Q: The target is a STAS domain-containing protein from Cyanophyceae: MSFAIRVIKPSSFLSVAATNLFLTEIKKAIASNAAIVLVDFERIPSMSSANFLTVVKALKLVRSSGCKLFLCSLSQQIRMLFELTGLDQVVTILSDADEFAAYVQMQRATVEVPRQPKVEIEATQVDALKLAS

The starting nanobody, numbered sequentially along its chain, is: QVQLVESGGGLVQAGGSLRLSCAASGSDLTFASMGWYRQAPGKQREVVATSLYNGQTLYADSVKGRFTISRDNDKNTVDLQMNNLKPEDTADYYCRASTSSRDRATLAYWGQGTQVTVSS

Computed backbone of the complex, before any changes:
């Protein structure tokens, strides 16, 4: 059995446009029938309440689609938001992308387990470059 | 400086049990995850079990039902109870602990490893 894996690594939540790009990437992963979605927060040091609500909306979409959802690389501030809302009890939060890759490979994920920054760069850097230009 | 020290490895016959222990020493750190990895000769390092900060545990399929991870946050220790050991469990076992970024970086720490040999 093969699995489709999508890694979404947002670069910013500082603007409405950047936040909408995140939602778009989530919807694309669902539309492509991804079996597993990882959201990697390595580039996001903190979130406003508005950012957090948008993230929660996106996570609900992934869960309702039947995709397995993993998060990683949460800062302490972001982890606190999940703890205060109890959402840390309903999502799997790993420490980093290496931990994700180890478990996904052990669970017969497809050969496209993304450990390489270029997959993340293509998903998020292309969108960021369009915004910057 | 954080140091992770593993203990409890050794030689055991198939069907036997071992308990590995890992103690973290150093500054006052809160770890987002603590867990065990292993590496057999000629193979890539693989995850065995992880204890996440919310109490959730994750296990590799090959060890589910045989291995149990437990964590003591007061002592910053993580133990791996290994039951019904098989020759394919022979490996160097490594403790890994990682912190969540307070701002921008996640720091991961590794122990030096403890050897487990399971003879048939």
């Amino acid at each position: 059995m093969s699995f489709a894996i999508r890694v979404i690594k947002p670069s910013s939540f500082l603007s409405v446009a950047a936040t909408n790009l995140f939602l778009t990437e989530i919807k694309k992963a669902i539309a492509s029938n991804a079996a597993i979605v990882l959201v990697d927060f390595e580039r996001i040091p903190s979130m406003s309440s508005a950012n957090f609500l948008t993230v929660v909306k996106a996570l609900k979409l992934v869960r309702s689609s039947g995709c397995k959802l993993f998060l990683c690389s949460l800062s302490q501030q972001i982890r606190m938001l999940f703890e205060l809302t109890g959402l840390d009890q309903v999502v799997t939060i790993l420490s980093d992308a290496d931990e994700f890759a180890a478990y996904v490979q052990m669970q017969r994920a497809t050969v496209e387990v993304p450990r390489q920054p270029k997959v993340e760069i293509e998903a998020t850097q292309v969108d960021a470059l369009k915004l910057a230009s | 400086q954080v140091q992770l020290v593993e203990s409890g490895g050794g030689l055991v016959q198939a069907g036997g049990s071992l308990r590995l222990s890992c103690a973290a020493s150093g500054s006052d750190l809160t770890f987002a995850s603590m867990g065990w990895y292993r590496q057999a000769p000629g193979k890539q390092r693989e995850v065995v079990a992880t204890s996440l900060y919310n109490g959730q545990t994750l296990y590799a399929d090959s060890v589910k039902g045989r291995f149990t991870i437990s964590r003591d946050n007061d002592k910053n220790t993580v133990d791996l109870q290994m039951n019904n050991l098989k020759p394919e469990d022979t490996a160097d076992y490594y403790c890994r602990a990682s912190t969540s970024s307070r701002d921008r970086a996640t720091l991961a720490y590794w122990g030096q490893g403890t050897q487990v040999t399971v003879s048939s």

A: All structures and effects on binding described here come from computation, not experiment.

Q: Which direction does affinity move with S98N?

A: Sharply downward, by prediction. The binder's S98, in CDR3, hydrogen-bonds to target S95. With asparagine there is no reliable model of the complex, perhaps because the larger side chain does not fit.

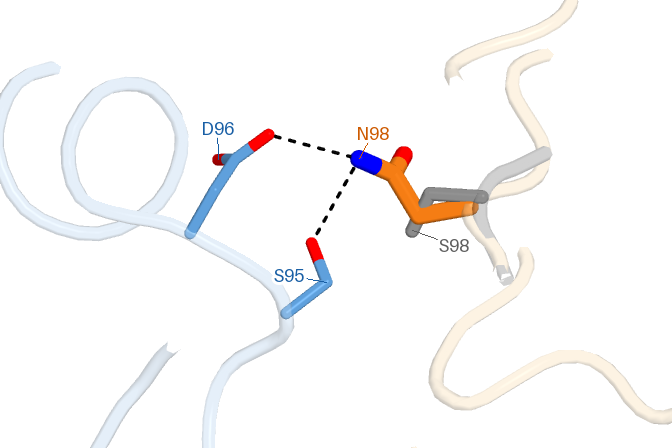
S98N near target S95 and D96, with the old side chain gray, the new one orange and target residues blue. In every panel, a dashed line is a polar contact in that particular model; some don't hold up in repeat predictions, and the text doesn't count them.

Q: True or false: T106P would outperform the starting design.

A: True, by a wide predicted margin. In CDR3, threonine only grazes target S95 and D96, whereas proline rests against target S73 and S95. Binder S33 gains a hydrogen bond to target S95, and binder R102 a backbone bond to target Q77, although binder Q56 loses its bond to target T92. Proline's ring may hold the loop in a shape that suits this surface. This variant becomes the current lead.

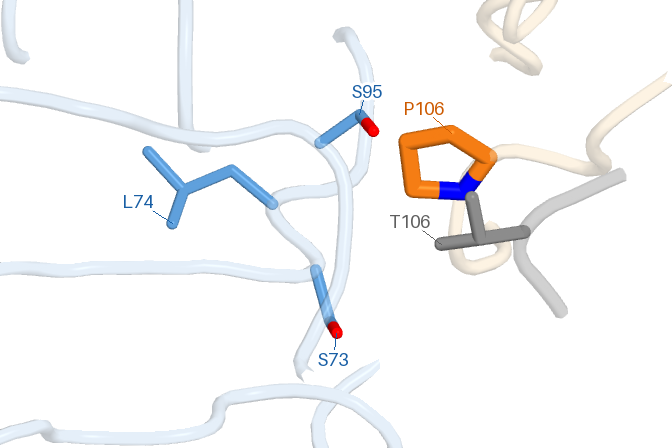
T106P near target S73, L74 and S95, with the old binder overlaid on the new pose.

Q: Is the binder improved by L58I+S98G?

A: It appears not; predicted binding worsens greatly. In CDR2, isoleucine still touches target Y103 but lacks the backbone hydrogen bond that L58 makes to it. Glycine gives up serine's bond to target S95, and binder S33 loses its bond there too. Either edit could be responsible.

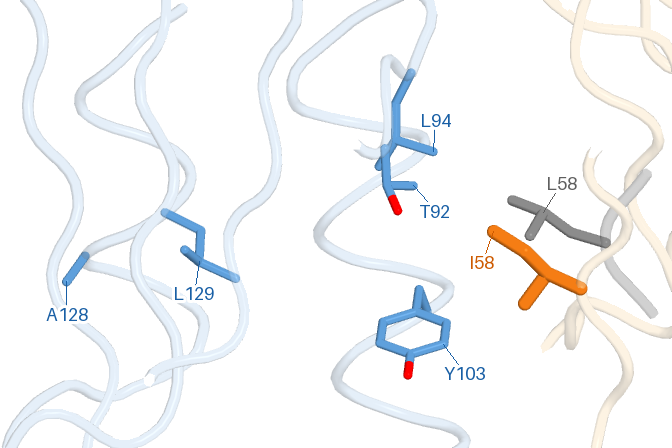
L58I near target T92, L94 and Y103.

Q: Does P106Q damage binding?

A: It does; modelled binding suffers badly. Glutamine lies against target D96 instead of S73 and S95. Binder S101 and R102 lose their backbone bonds to target Q76 and Q77, which fits the idea that proline organizes CDR3.

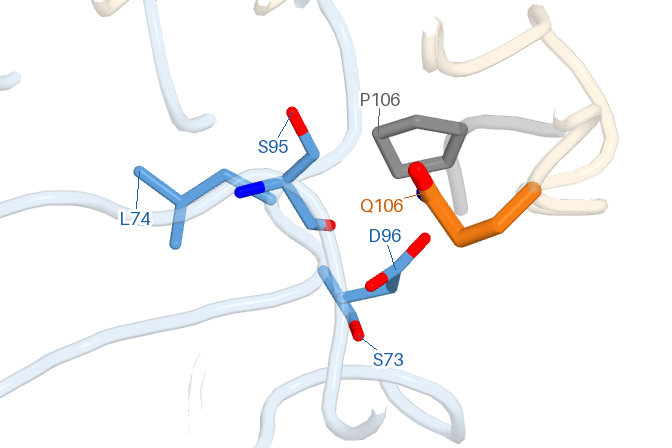
P106Q near target S73, S95 and D96.

Q: Can I order R104T+P106W without worrying about losing binding?

A: No, a steep drop is expected. Binder R104 only brushes target L74 and S75, and threonine makes no lasting contact. Tryptophan, despite its size, merely skims target D96, and bonds to target Q76, R79 and S95 disappear. Losing proline is a plausible cause, but R104T may contribute.

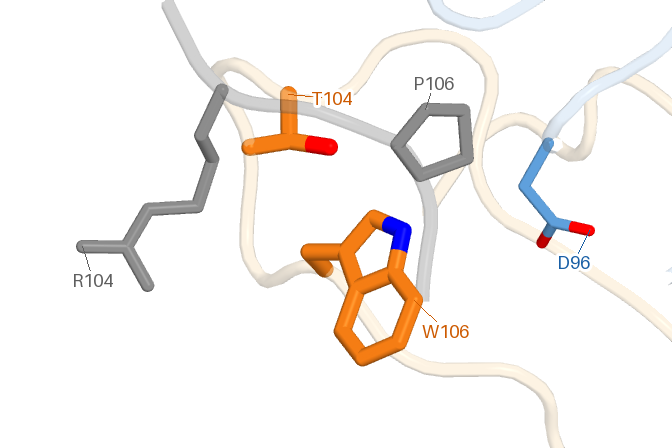
R104T+P106W near target D96, with the old binder overlaid on the new pose.

Q: In which direction does P106L push binding?

A: Far downward in the prediction. Leucine finds no stable contact, the binder shifts on the target, and bonds to target Q76, R79 and S95 again vanish. Hydrophobicity alone apparently cannot replace proline's compact, constrained ring.

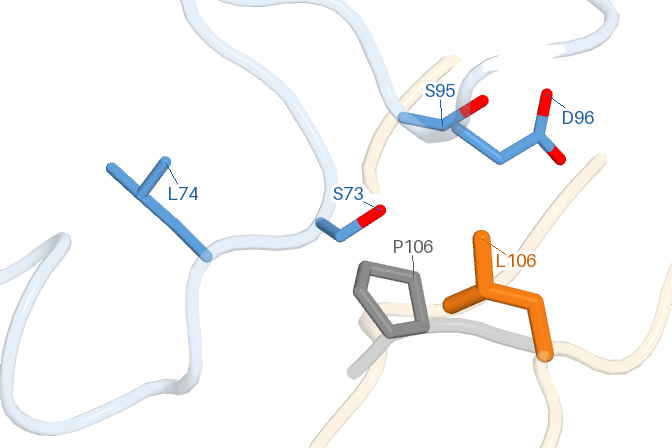
P106L near target S73, L74, S95 and D96.

Q: Which way does affinity move with Q56N+L58M?

A: Predicted affinity stays about level. In CDR2, Q56 is only lightly touching target V91 and T92, so the shorter asparagine has little to lose by drawing away. Methionine preserves both the packing and the backbone bond with target Y103. The current lead, carrying only T106P, stays.

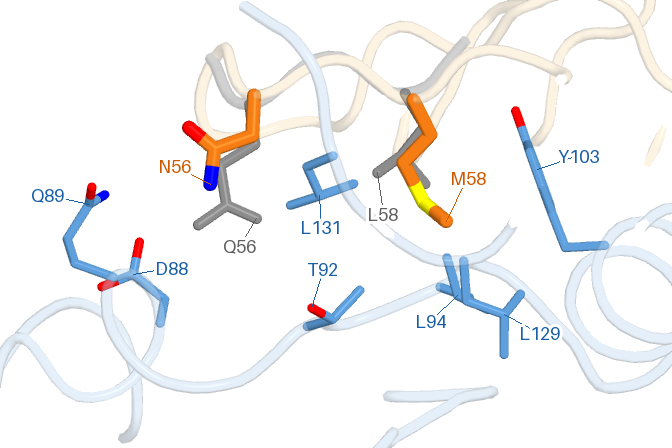
Q56N+L58M near target D88, T92, L94 and Y103.

Q: True or false: Q56N+S98L would outperform the current lead.

A: False; it is predicted to fall far behind. No dependable complex emerges, so the new contacts are unknown. Q56N is tolerated in the previous step, which casts suspicion on S98L: leucine cannot make serine's bond to target S95 and, like asparagine, needs more room.

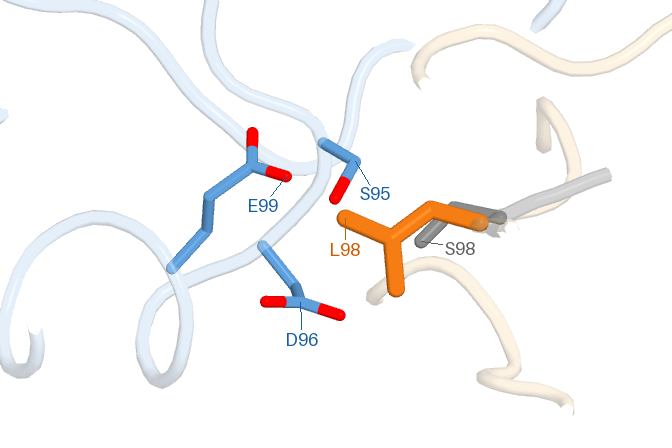
S98L overlaid on the earlier pose, near target S95, D96 and E99.

Q: Is the binder improved by S98A+D103L?

A: It appears so; computed binding improves. Alanine only brushes target S95, so serine's hydrogen bond is dispensable in this combination. At CDR3 position 103, an aspartate that hardly reaches target P45 and S75 becomes a leucine nestled against target P45 and Q77. Binder S100 also gains packing and a backbone bond with target Q76. A nonpolar side chain plausibly suits the target's proline ring better than a charge does, but neither edit is tested alone. Both join the current lead.

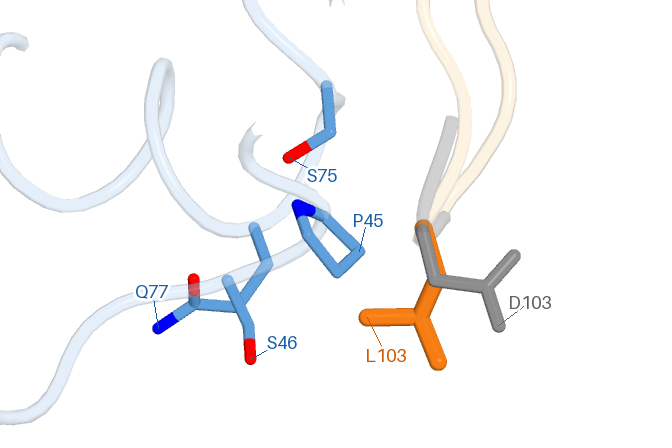
D103L near target P45, S46, S75 and Q77.

Q: Does T30L+R96G damage binding?

A: It does, severely, according to the model, which finds no convincing binding arrangement. T30, in CDR1, only grazes target Q76 and R79. R96, in CDR3, hydrogen-bonds to target S95 and forms salt bridges with target D96 and E99. Glycine can do none of that, making R96G the likelier cause.

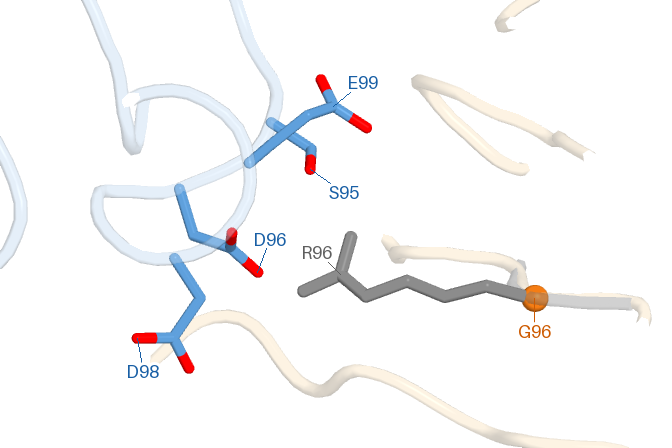
R96G overlaid on the earlier pose, near target S95, D96, D98 and E99.

Q: Can I order R102D without risking binding?

A: No, predicted binding drops heavily. The backbone of binder R102 hydrogen-bonds to the backbones of target Q76 and Q77. Aspartate loses hold of the target, and neighboring binder S100 and S101 lose their bonds to Q76, with S101 moving to target S73 and L74. A side chain can evidently matter even where the bonds come from the backbone, perhaps by influencing loop shape.

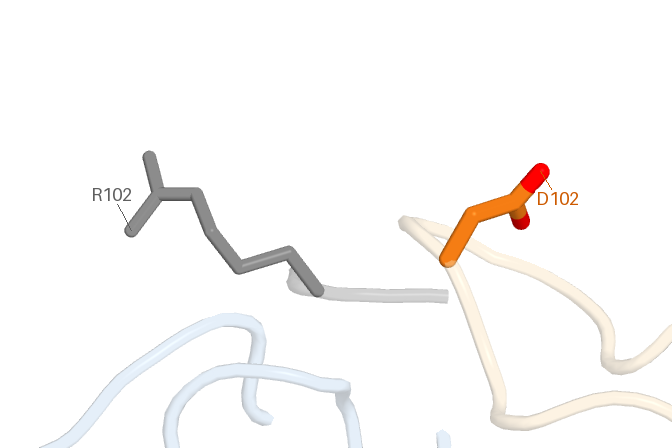
R102D with the old binder overlaid on the new pose and no target residue close enough to draw.

Q: In which direction does R96N+R102K push binding?

A: Steeply downward, as modelled, with no trustworthy complex to inspect. Lysine keeps the positive charge at binder position 102, but the short, neutral asparagine cannot form salt bridges with target D96 and E99. That suggests R96N is the problem, without clearing R102K.

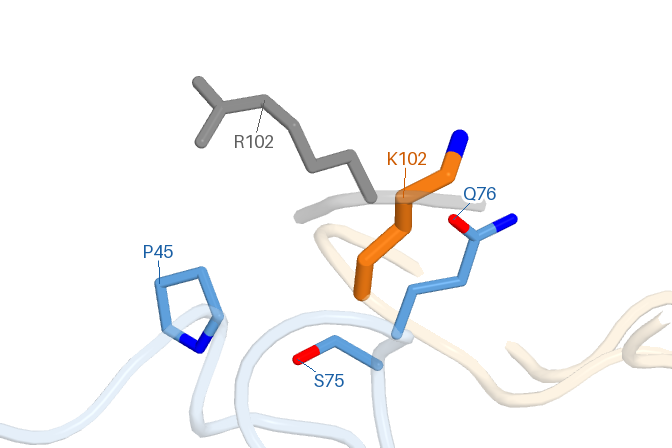
R102K overlaid on the earlier pose, near target P45, S75 and Q76.

Q: Which direction does affinity move with Y53P?

A: Essentially nowhere, by prediction. In CDR2, tyrosine lies against target R79, E83 and I93, while proline keeps only R79. Binder S33 and S100 also lose hydrogen bonds to target S95 and R79, respectively. The contacts do not explain why this costs so little, but the aromatic ring seems unnecessary. The current lead keeps Y53.

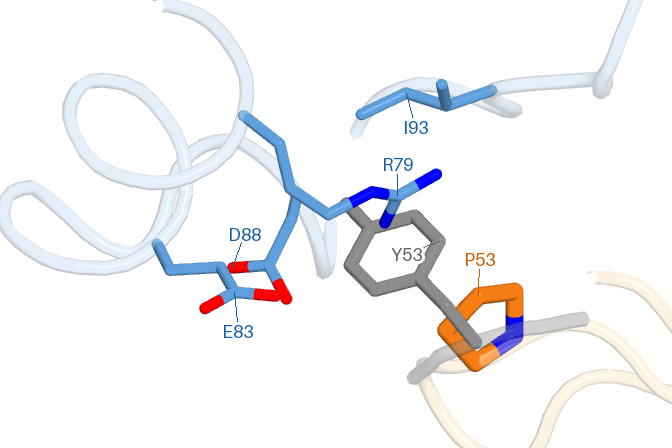
Y53P near target R79, E83, D88 and I93.

Q: True or false: Y53Q would outperform the current lead.

A: True, it is predicted to bind better. Glutamine gives up target E83 and I93 but both packs against target R79 and hydrogen-bonds to it, while binder S100 loses its own bond to R79. Binder T30 gains packing with target Q76, and binder R102 a backbone bond to target S75. A flexible amide that accepts a hydrogen bond is a plausible match for arginine. Y53Q is carried forward.

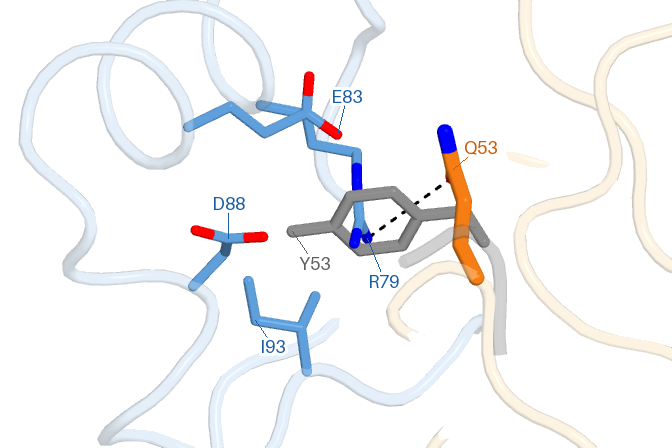
Y53Q near target R79, E83, D88 and I93.

Q: Is the binder improved by S33G+R96S?

A: It appears not; predicted binding is far worse, and no credible complex forms. S33, in CDR1, hydrogen-bonds to target S95 and E99, both also partners of binder R96. The edits remove serine's hydroxyl and arginine's charge together, so their effects cannot be separated.

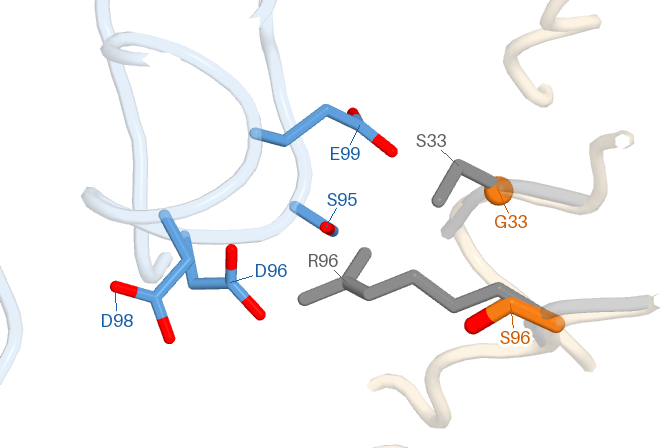
S33G+R96S overlaid on the earlier pose, near target S95, D96, D98 and E99.

Q: Which design is best overall?

A: The one carrying Y53Q+S98A+D103L+T106P. It has a confidently modelled interface and is predicted to bind far better than the start. Its sequence is: QVQLVESGGGLVQAGGSLRLSCAASGSDLTFASMGWYRQAPGKQREVVATSLQNGQTLYADSVKGRFTISRDNDKNTVDLQMNNLKPEDTADYYCRAATSSRLRAPLAYWGQGTQVTVSS

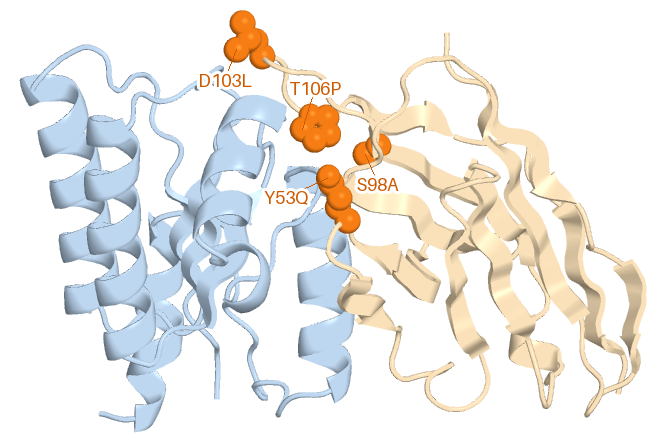
The final complex, with the target pale blue, the binder pale orange and side chains that differ from the start as orange spheres.

Q: What does this target want from a binder?

A: The predictions favor a positive charge and a small hydrogen-bonding side chain facing target S95, D96 and E99, supplied by binder R96 and S33. Every variant lacking R96 fares badly, though each has another edit too.

In CDR3, they favor proline at 106 against target S73 and S95, and arginine at 102, with the backbone of binder residues 100 to 102 bonding along target S75 to Q77. Leucine at 103, against target P45, works alongside alanine at 98, where serine also fits.

In CDR2, glutamine at 53 suits target R79, and leucine or methionine at 58 covers target Y103. Other contacts persist without being tested: binder L52 on target L94, binder N54 bonding to the backbone of target D88, and framework Y37 and V47 against the target helix bearing A102 and M106.

The predictions argue against replacing binder P106, removing the charge at 96, putting aspartate at 102, or placing larger side chains at 98. Glycine at 98 and isoleucine at 58 are unfavorable at least as a pair.